# Nanobody design against a bacterial SMI1/KNR4 family protein

Target, a bacterial SMI1/KNR4 family protein (possibly one domain of it): MVTIPQHGSNGELFDISAFLPDIDNFAKPDTWRITIEQCLGERAVEIERLSSSGYLLSDSAFRSLYHGIYQTIDGHFIGISGDRQLFELLAVDSSFWEVTGPQPFESHMLATYGAWQRA

Starting nanobody (both chains are numbered sequentially, without an antibody scheme): QVQLVESGGGLVQAGGSLRLSCTASGRTDSIHLMAWFRQAPGKEREFLATVKWSDGIAYYMDSVKGRFTISRDKGKNTVYLQMDSLKPEDTAVYYCTAVLNKEEKGQYWGQGTQVTVSS

This is the structural model for those sequences.
């Protein structure tokens, strides 16, 4: 598990839309399991309600649903291929991400987005 | 409930500046973050920037980074958008939104304020 910031030193926002190319280059899931406690977007209330106890959806449905979400405040994302977990992303308090996956993926995310300072 | 009222819009020449304000009223003690969006005629609503209410940490989309600055004044329950180096393509209705904390939950939108940048 590595920890990366949700924002870069130049004020960039590191969220799901930024991570999709990284995920596609590593291993594209066919299914996602999401639990979104709070996010910003026009569909935010809908997504929070649908995912309150975990919501399983296809990759295409996830990308369509999350397209209108501009920032994840607290959310849990699991990428799945068949019945195998590929990676796990946890957004914490609109501040940082916990990234769990194979070491090559974790190393890539840490190198691309930088390390978050743990409290 | 939270009510949001935007102000500060108007007509300005290209290269000019404007400062938008958005004042929150009602249950404002529950605000977690505030954000600015815009919508140009015939286009989808575009996310611009967020500011976290507790510590003032801000995030910007690339389209406005370096030209726009979001900030907040907790004492006045107000978020600001300072817009510099304005271009005709910045012409839009500008909306603020407020996202509440986990206990209250909810996302609220203002009525919008028109910004027109002439060439």
């Amino acid at each position: 598990m590595v920890t990366i910031p949700q924002h870069g030193s130049n004020g960039e926002l590191f969220d799901i839309s930024a991570f999709l190319p990284d995920i596609d280059n590593f291993a594209k899931p066919d299914t996602w399991r999401i639990t979104i406690e709070q996010c910003l977007g026009e569909r935010a209330v809908e997504i929070e309600r649908l995912s309150s106890s975990g919501y399983l959806l296809s990759d295409s449905a996830f990308r369509s649903l999350y397209h209108g979400i501009y920032q994840t405040i607290d959310g849990h994302f699991i990428g799945i291929s068949g019945d195998r977990q590929l990676f796990e992303l946890l957004a914490v308090d609109s501040s940082f991400w916990e990234v769990t996956g194979p070491q090559p993926f974790e190393s890539h995310m840490l190198a691309t987005y930088g390390a978050w300072q743990r409290a | 409930q939270v009510q949001l009222v935007e102000s500060g819009g108007g007509l300005v020449q290209a290269g000019g500046s404007l400062r938008l304000s958005c004042t929150a009223s009602g249950r404002t003690d529950s605000i977690h973050l505030m954000a600015w969006f815009r919508q140009a005629p015939g286009k989808e609503r575009e996310f611009l920037a967020t500011v976290k209410w507790s510590d003032g940490i801000a995030y910007y989309m690339d389209s406005v980074k370096g030209r726009f600055t979001i900030s907040r004044d907790k004492g006045k329950n107000t978020v600001y958008l300072q817009m510099d180096s304005l271009k005709p393509e910045d012409t839009a209705v500008y909306y603020c939104t407020a996202v509440l904390n986990k206990e209250e939950k909810g996302q609220y939108w203002g009525q919008g304020t028109q910004v027109t940048v002439s060439s």

All structures and binding outcomes here come from prediction, and none has been measured.

## Trial 1: N101H

N101H, in the nanobody's CDR3, ranks lower than the starting design, which is the first baseline. Asn101 only grazes Gln38 on a strand of the target, yet with histidine in its place the model cannot dock the nanobody reliably. So faint a contact does not explain the drop, though the bulkier ring may disturb the loop's shape.

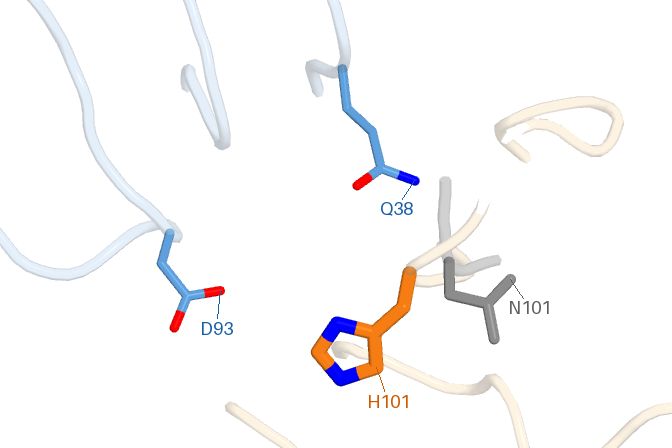
N101H near the target's Gln38 and Asp93, with the old side chain in gray, the new one in orange and target residues in blue. Dashes in these pictures mark polar contacts in a single prediction; the discussion ignores those that don't recur across predictions.

## Trial 2: N101L

With N101L, the design ranks far lower than the baseline. Leucine replaces the small polar amide beside the target's Gln38 with a hydrocarbon, and again no dependable complex emerges. Since histidine also fares poorly, CDR3 may rely on asparagine's particular size and hydrogen bonding.

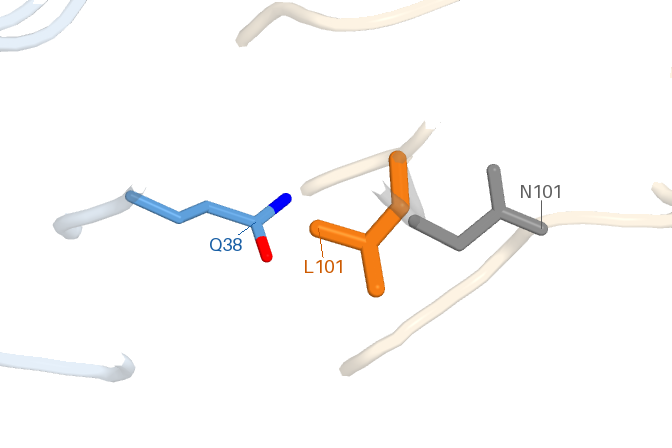
N101L beside the target's Gln38, with the variant overlaid on the earlier design's pose.

## Trial 3: T97P

T97P, at the base of CDR3, ranks lower. The nanobody's Thr97 makes only marginal contact with the target's Leu40, and the proline variant has no well-defined binding mode. Proline lacks a backbone NH and fits poorly within a strand, so it may distort the segment that leads into the loop.

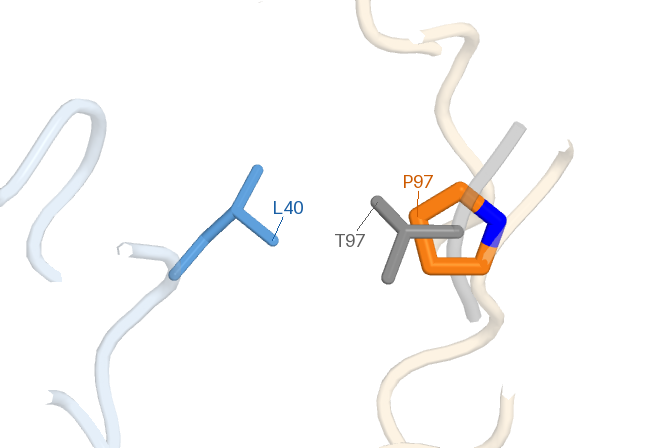
T97P next to the target's Leu40.

## Trial 4: K102R

The CDR3 substitution K102R ranks far lower. In the baseline, Lys102 lies against the target's Glu37 and Asp74 and forms a salt bridge with the latter. Arginine keeps the positive charge, but the predicted placement becomes uncertain. Charge alone is evidently not enough, and the broader guanidinium group may fit less well.

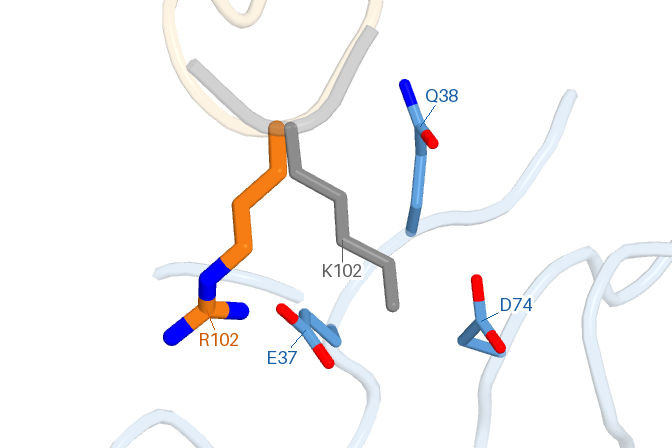
K102R with the target's Glu37, Gln38 and Asp74, the variant superimposed on the earlier design's pose.

## Trial 5: A35L

A35L, at the end of CDR1, ranks far below the baseline. The methyl group of the nanobody's Ala35 rests against the target's Leu40, whereas leucine leaves the model without a convincing complex. Both side chains are hydrophobic, so the likely problem is a lack of room.

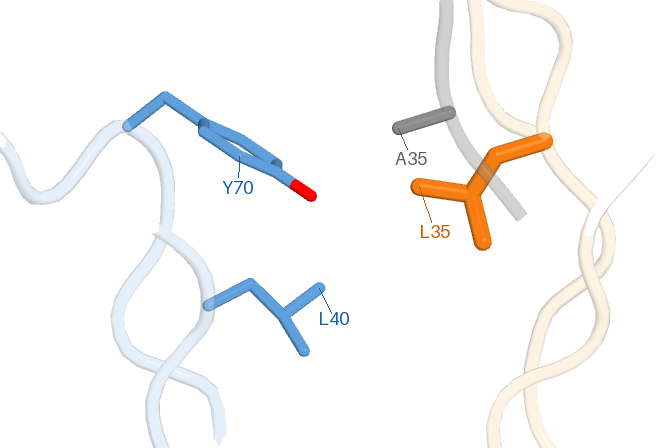
A35L alongside the target's Leu40 and Tyr70.

## Trial 6: H32L

Making H32L in CDR1 gives a design that ranks far lower. The nanobody's His32 leans on the target's Ile73, and the leucine variant cannot be positioned with confidence. Leucine would seem a natural partner for isoleucine, but the target's Gln38, Asp93 and Ser94 are also nearby, and this polar rim may disfavor a purely nonpolar group.

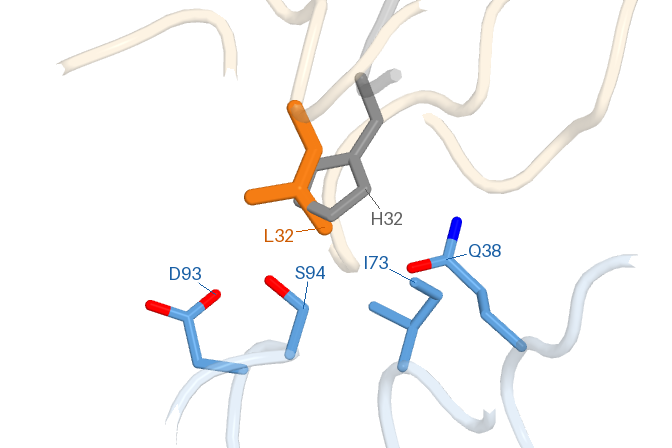
H32L among the target's Gln38, Ile73, Asp93 and Ser94.

## Trial 7: H32N

H32N ranks about level with the baseline and is not kept. The nanobody's Asn32 only brushes the target's Gln38 and Ile73, giving up histidine's firmer contact with Ile73 at no clear cost. Taken with the leucine result, this suggests that polarity matters more here than hydrophobic packing.

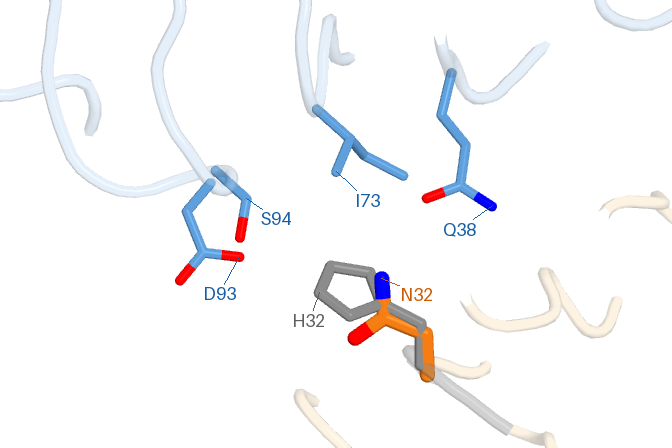
H32N with the target's Gln38, Ile73, Asp93 and Ser94.

## Trial 8: H32K + A58T

H32K + A58T, in CDR1 and CDR2 respectively, ranks far higher and becomes the baseline. Where His32 met the target's Ile73, Lys32 lies along Gln38 and forms a salt bridge with Asp93 in a target loop. The nanobody's Ala58 had no consistent partner, and Thr58 lightly touches the target's His7.

Elsewhere, the nanobody's Leu33 gains contact with the target's Gln71, and its Ile57 with His7, while the bridge from its Lys102 to Asp74 disappears. A long, positive side chain suits the acidic Asp93, but this trial cannot divide the credit between the substitutions.

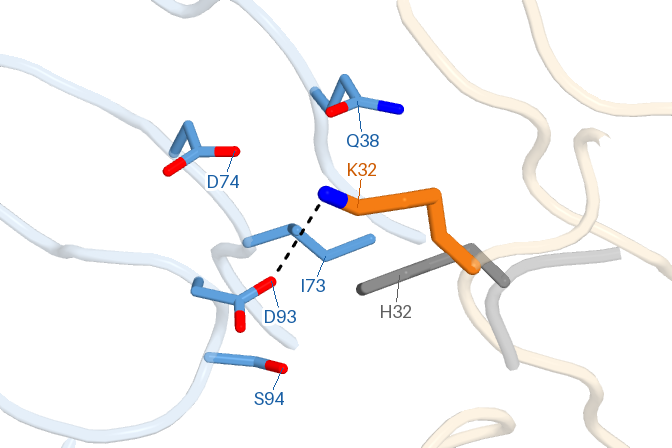
H32K surrounded by the target's Gln38, Ile73, Asp74, Asp93 and Ser94.

## Trial 9: L33V

L33V in CDR1 ranks higher and is carried forward. The nanobody's Leu33 spans the target's Leu40, Gln71 and Ile73, while the shorter valine keeps only Ile73. Fewer contacts give a better result here, perhaps because a compact hydrophobic side chain sits against these strands with less crowding.

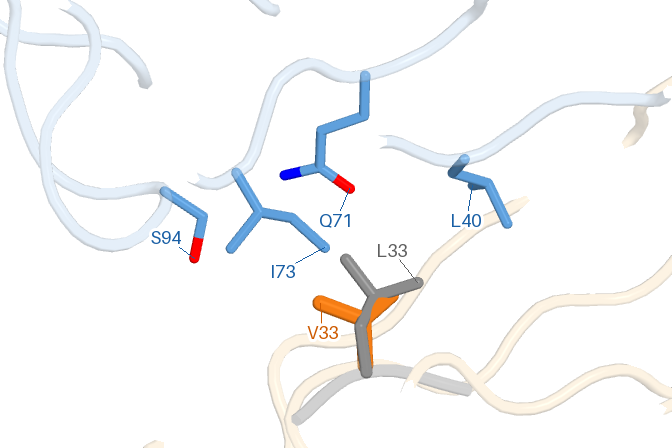
L33V facing the target's Leu40, Gln71, Ile73 and Ser94.

## Trial 10: I57G

The design with I57G, in CDR2, ranks far lower. The nanobody's Ile57 rests against His7 in a loop near the target's N-terminus, and glycine loses that contact. A new salt bridge from the nanobody's Lys32 to the target's Asp74 does not compensate. The lost packing probably matters, and glycine may also loosen CDR2.

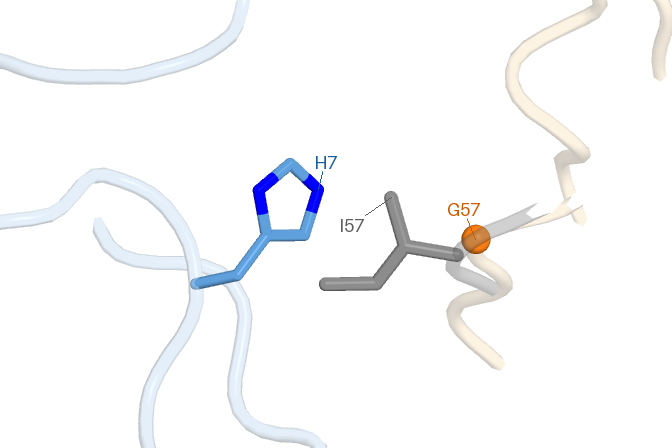
I57G beside the target's His7.

## Trial 11: L100D

L100D in CDR3 ranks far lower than the baseline. The nanobody's Leu100 hydrogen-bonds to the target's Gln38 through its backbone. Aspartate could in principle do the same, yet the model finds no reliable arrangement. Leucine may help hold the loop in shape, or the negative charge may be unwelcome on an acidic target surface.

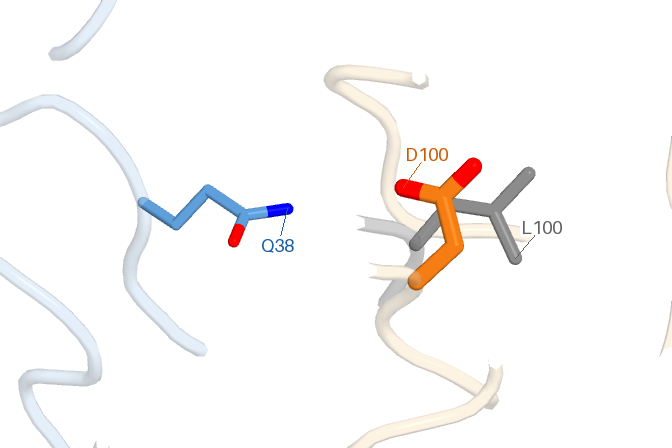
L100D next to the target's Gln38.

## Trial 12: V33M

With V33M in CDR1, the design ranks far lower. Methionine retains valine's contact with the target's Ile73 and reaches Leu40 and Gln71, as leucine did. Further contacts appear as well: the nanobody's Thr50 meets the target's Leu40, and its Lys32 and Lys52 form salt bridges with Asp74 and Asp93 respectively.

These gains do not account for the outcome. Both longer side chains rank below valine, which suggests that the site favors a short one.

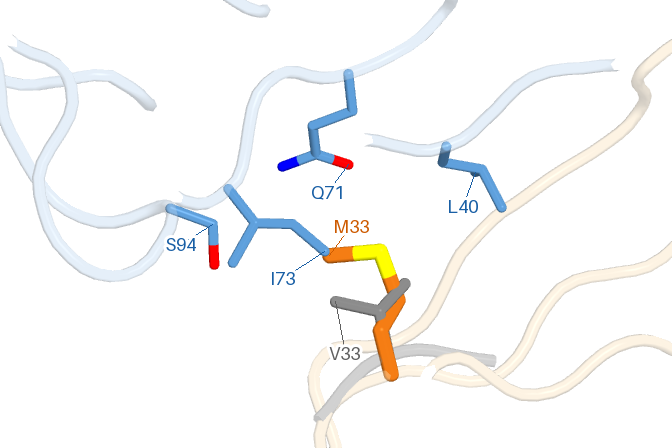
V33M with the target's Leu40, Gln71, Ile73 and Ser94.

## Trial 13: D29F

D29F, in CDR1, ranks higher and joins the baseline. Neither aspartate nor phenylalanine makes a lasting contact with the target, and the visible changes are in CDR3. The nanobody's Lys102 leaves the target's Glu37 and Asp74, its Lys105 takes over the salt bridge to Glu37, and both Lys105 and Val99 settle against the target's Gln38.

The effect appears indirect. Phenylalanine may reorganize the loops, or removing a negative charge may ease the approach to the acidic target.

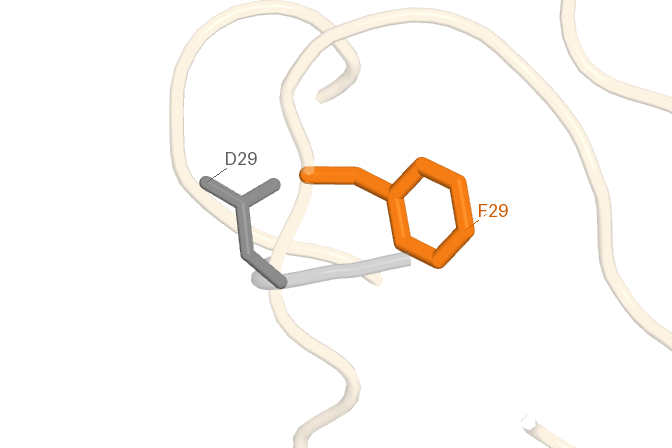
D29F with the old binder overlaid on the new pose and no target residue near enough to draw.

## Trial 14: A35T + N101Y

A35T + N101Y ranks far below the baseline. The nanobody's Ala35 sits against the target's Leu40 and its Asn101 skims Gln38, but with both replaced the docking is unresolved. Each substitution adds bulk at a position where earlier replacements ranked lower, so either or both could be responsible.

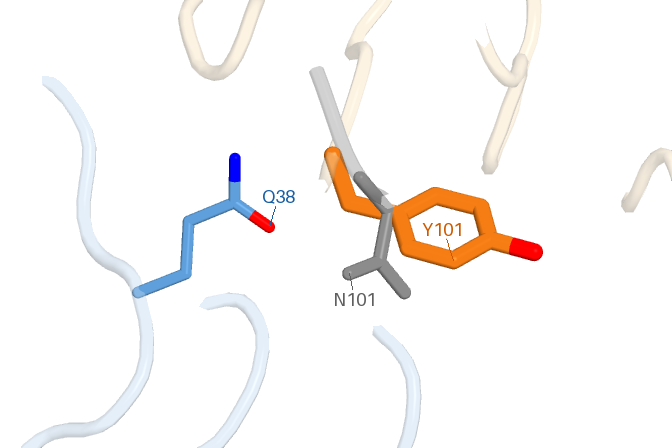
N101Y, one substitution of the pair, beside the target's Gln38.

## Trial 15: I57V

I57V in CDR2 leaves the ranking essentially unchanged, and the baseline keeps isoleucine. Valine preserves the contact with the target's His7, and the nanobody's Trp109 picks up one with Glu42. Set against the glycine result, this suggests that a branched hydrophobic side chain is useful here, while isoleucine's extra carbon is dispensable.

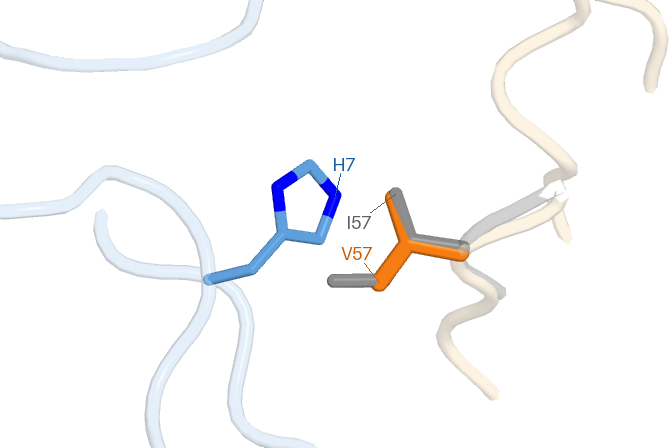
I57V against the target's His7.

## Trial 16: T50S

T50S, also in CDR2, ranks lower. Both threonine and serine hydrogen-bond to the target's Gln71, and in the variant the nanobody's Lys52 adds a hydrogen bond to the backbone of the target's Asp93. The contacts therefore offer no clear explanation. Threonine's methyl group may fill space or help orient the hydroxyl.

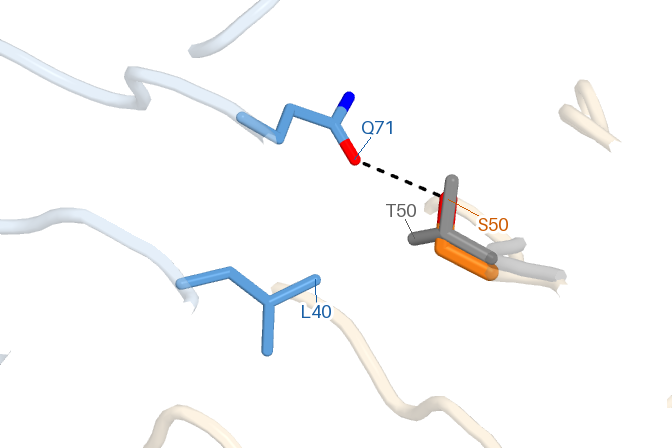
T50S near the target's Leu40 and Gln71.

## Trial 17: K32H

K32H, which restores the starting CDR1 residue, ranks lower. In the current baseline, Lys32 touches the target's Ile73 and forms a salt bridge with Asp93. Histidine contacts both and hydrogen-bonds to Ser94, but loses the bridge. The nanobody's Lys52 gains a salt bridge and hydrogen bonds at the target's Asp93 and Ser94, while its Lys105 lets go of Glu37 and Gln38.

This reversal isolates position 32 and shows that lysine is preferred in this background, plausibly for its charge and reach. The contribution of the nanobody's Thr58 remains untested.

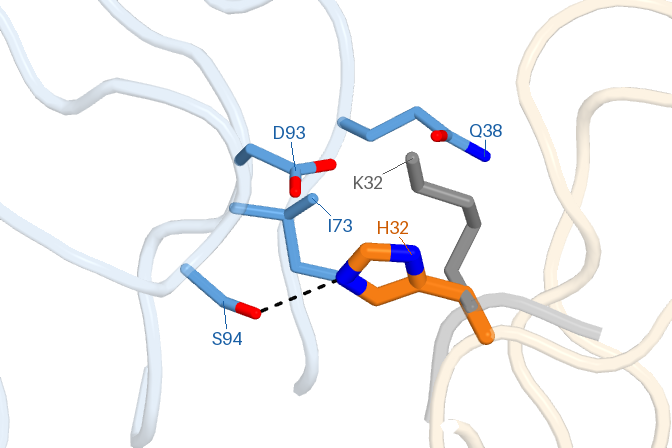
K32H among the target's Gln38, Ile73, Asp93 and Ser94.

## Trial 18: V33N + G106D

V33N + G106D, in CDR1 and CDR3 respectively, ranks far lower. In the baseline, Val33 contacts the target's Ile73 and Gly106 just reaches Gln38, whereas the variant yields no trustworthy complex. Asparagine puts a polar group at a hydrophobic contact, and aspartate adds negative charge while restricting the backbone. Their effects cannot be separated.

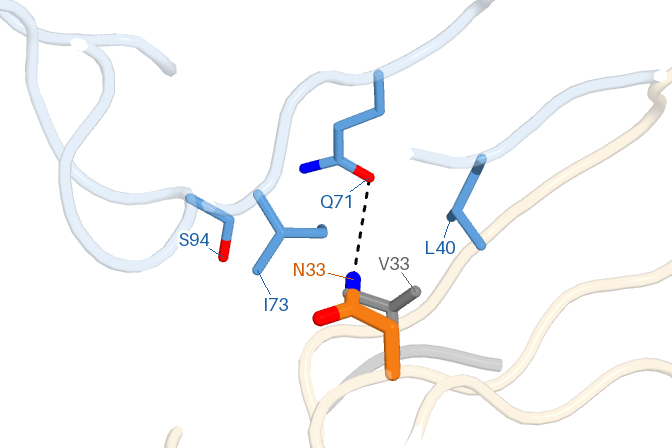
V33N, one substitution of the pair, with the target's Leu40, Gln71, Ile73 and Ser94.

## The resulting design

The best design is the baseline from trial 13, carrying D29F + H32K + L33V + A58T. It ranks far higher than the starting nanobody, and its interface is predicted with confidence.

Final sequence: QVQLVESGGGLVQAGGSLRLSCTASGRTFSIKVMAWFRQAPGKEREFLATVKWSDGITYYMDSVKGRFTISRDKGKNTVYLQMDSLKPEDTAVYYCTAVLNKEEKGQYWGQGTQVTVSS

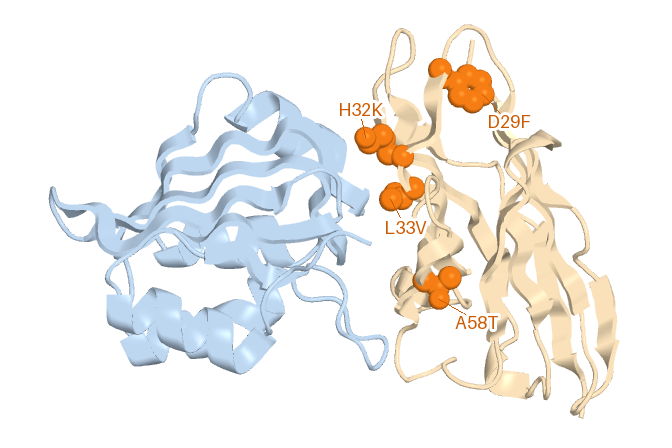
The whole final complex, with the target in pale blue, the nanobody in pale orange and side chains that differ from the start as orange spheres.

## What the target wants from a binder

The predictions favor compact hydrophobic side chains over the target's Leu40 and Ile73, supplied by the nanobody's Val33, Ala35 and Val99. The nanobody's Gln107 also contacts Leu40 and hydrogen-bonds to the backbone of Gly41, and its Leu100 backbone bonds to Gln38. The framework residues Phe37 and Phe47 cover the target's Tyr70, although no trial tests them.

Around this core, the models favor lysines facing acidic residues, with the nanobody's Lys32 at the target's Asp93 and its Lys105 at Glu37. In CDR2, threonine is preferred to serine at position 50, opposite the target's Gln71, and isoleucine or valine suits position 57, against His7. The nanobody's Lys52 bonds to the target's Ser95, and its Tyr59 lies against Glu12 and Leu13. Away from the interface, phenylalanine is favored over aspartate at position 29.

In the nanobody, the predictions argue against long side chains at 33, leucine at 32 or 35, glycine at 57, proline at 97, aspartate at 100 and arginine at 102. Asn101 is best left alone, even though it hardly meets the target. Added contacts alone are a poor guide, since several variants gain them and still rank lower.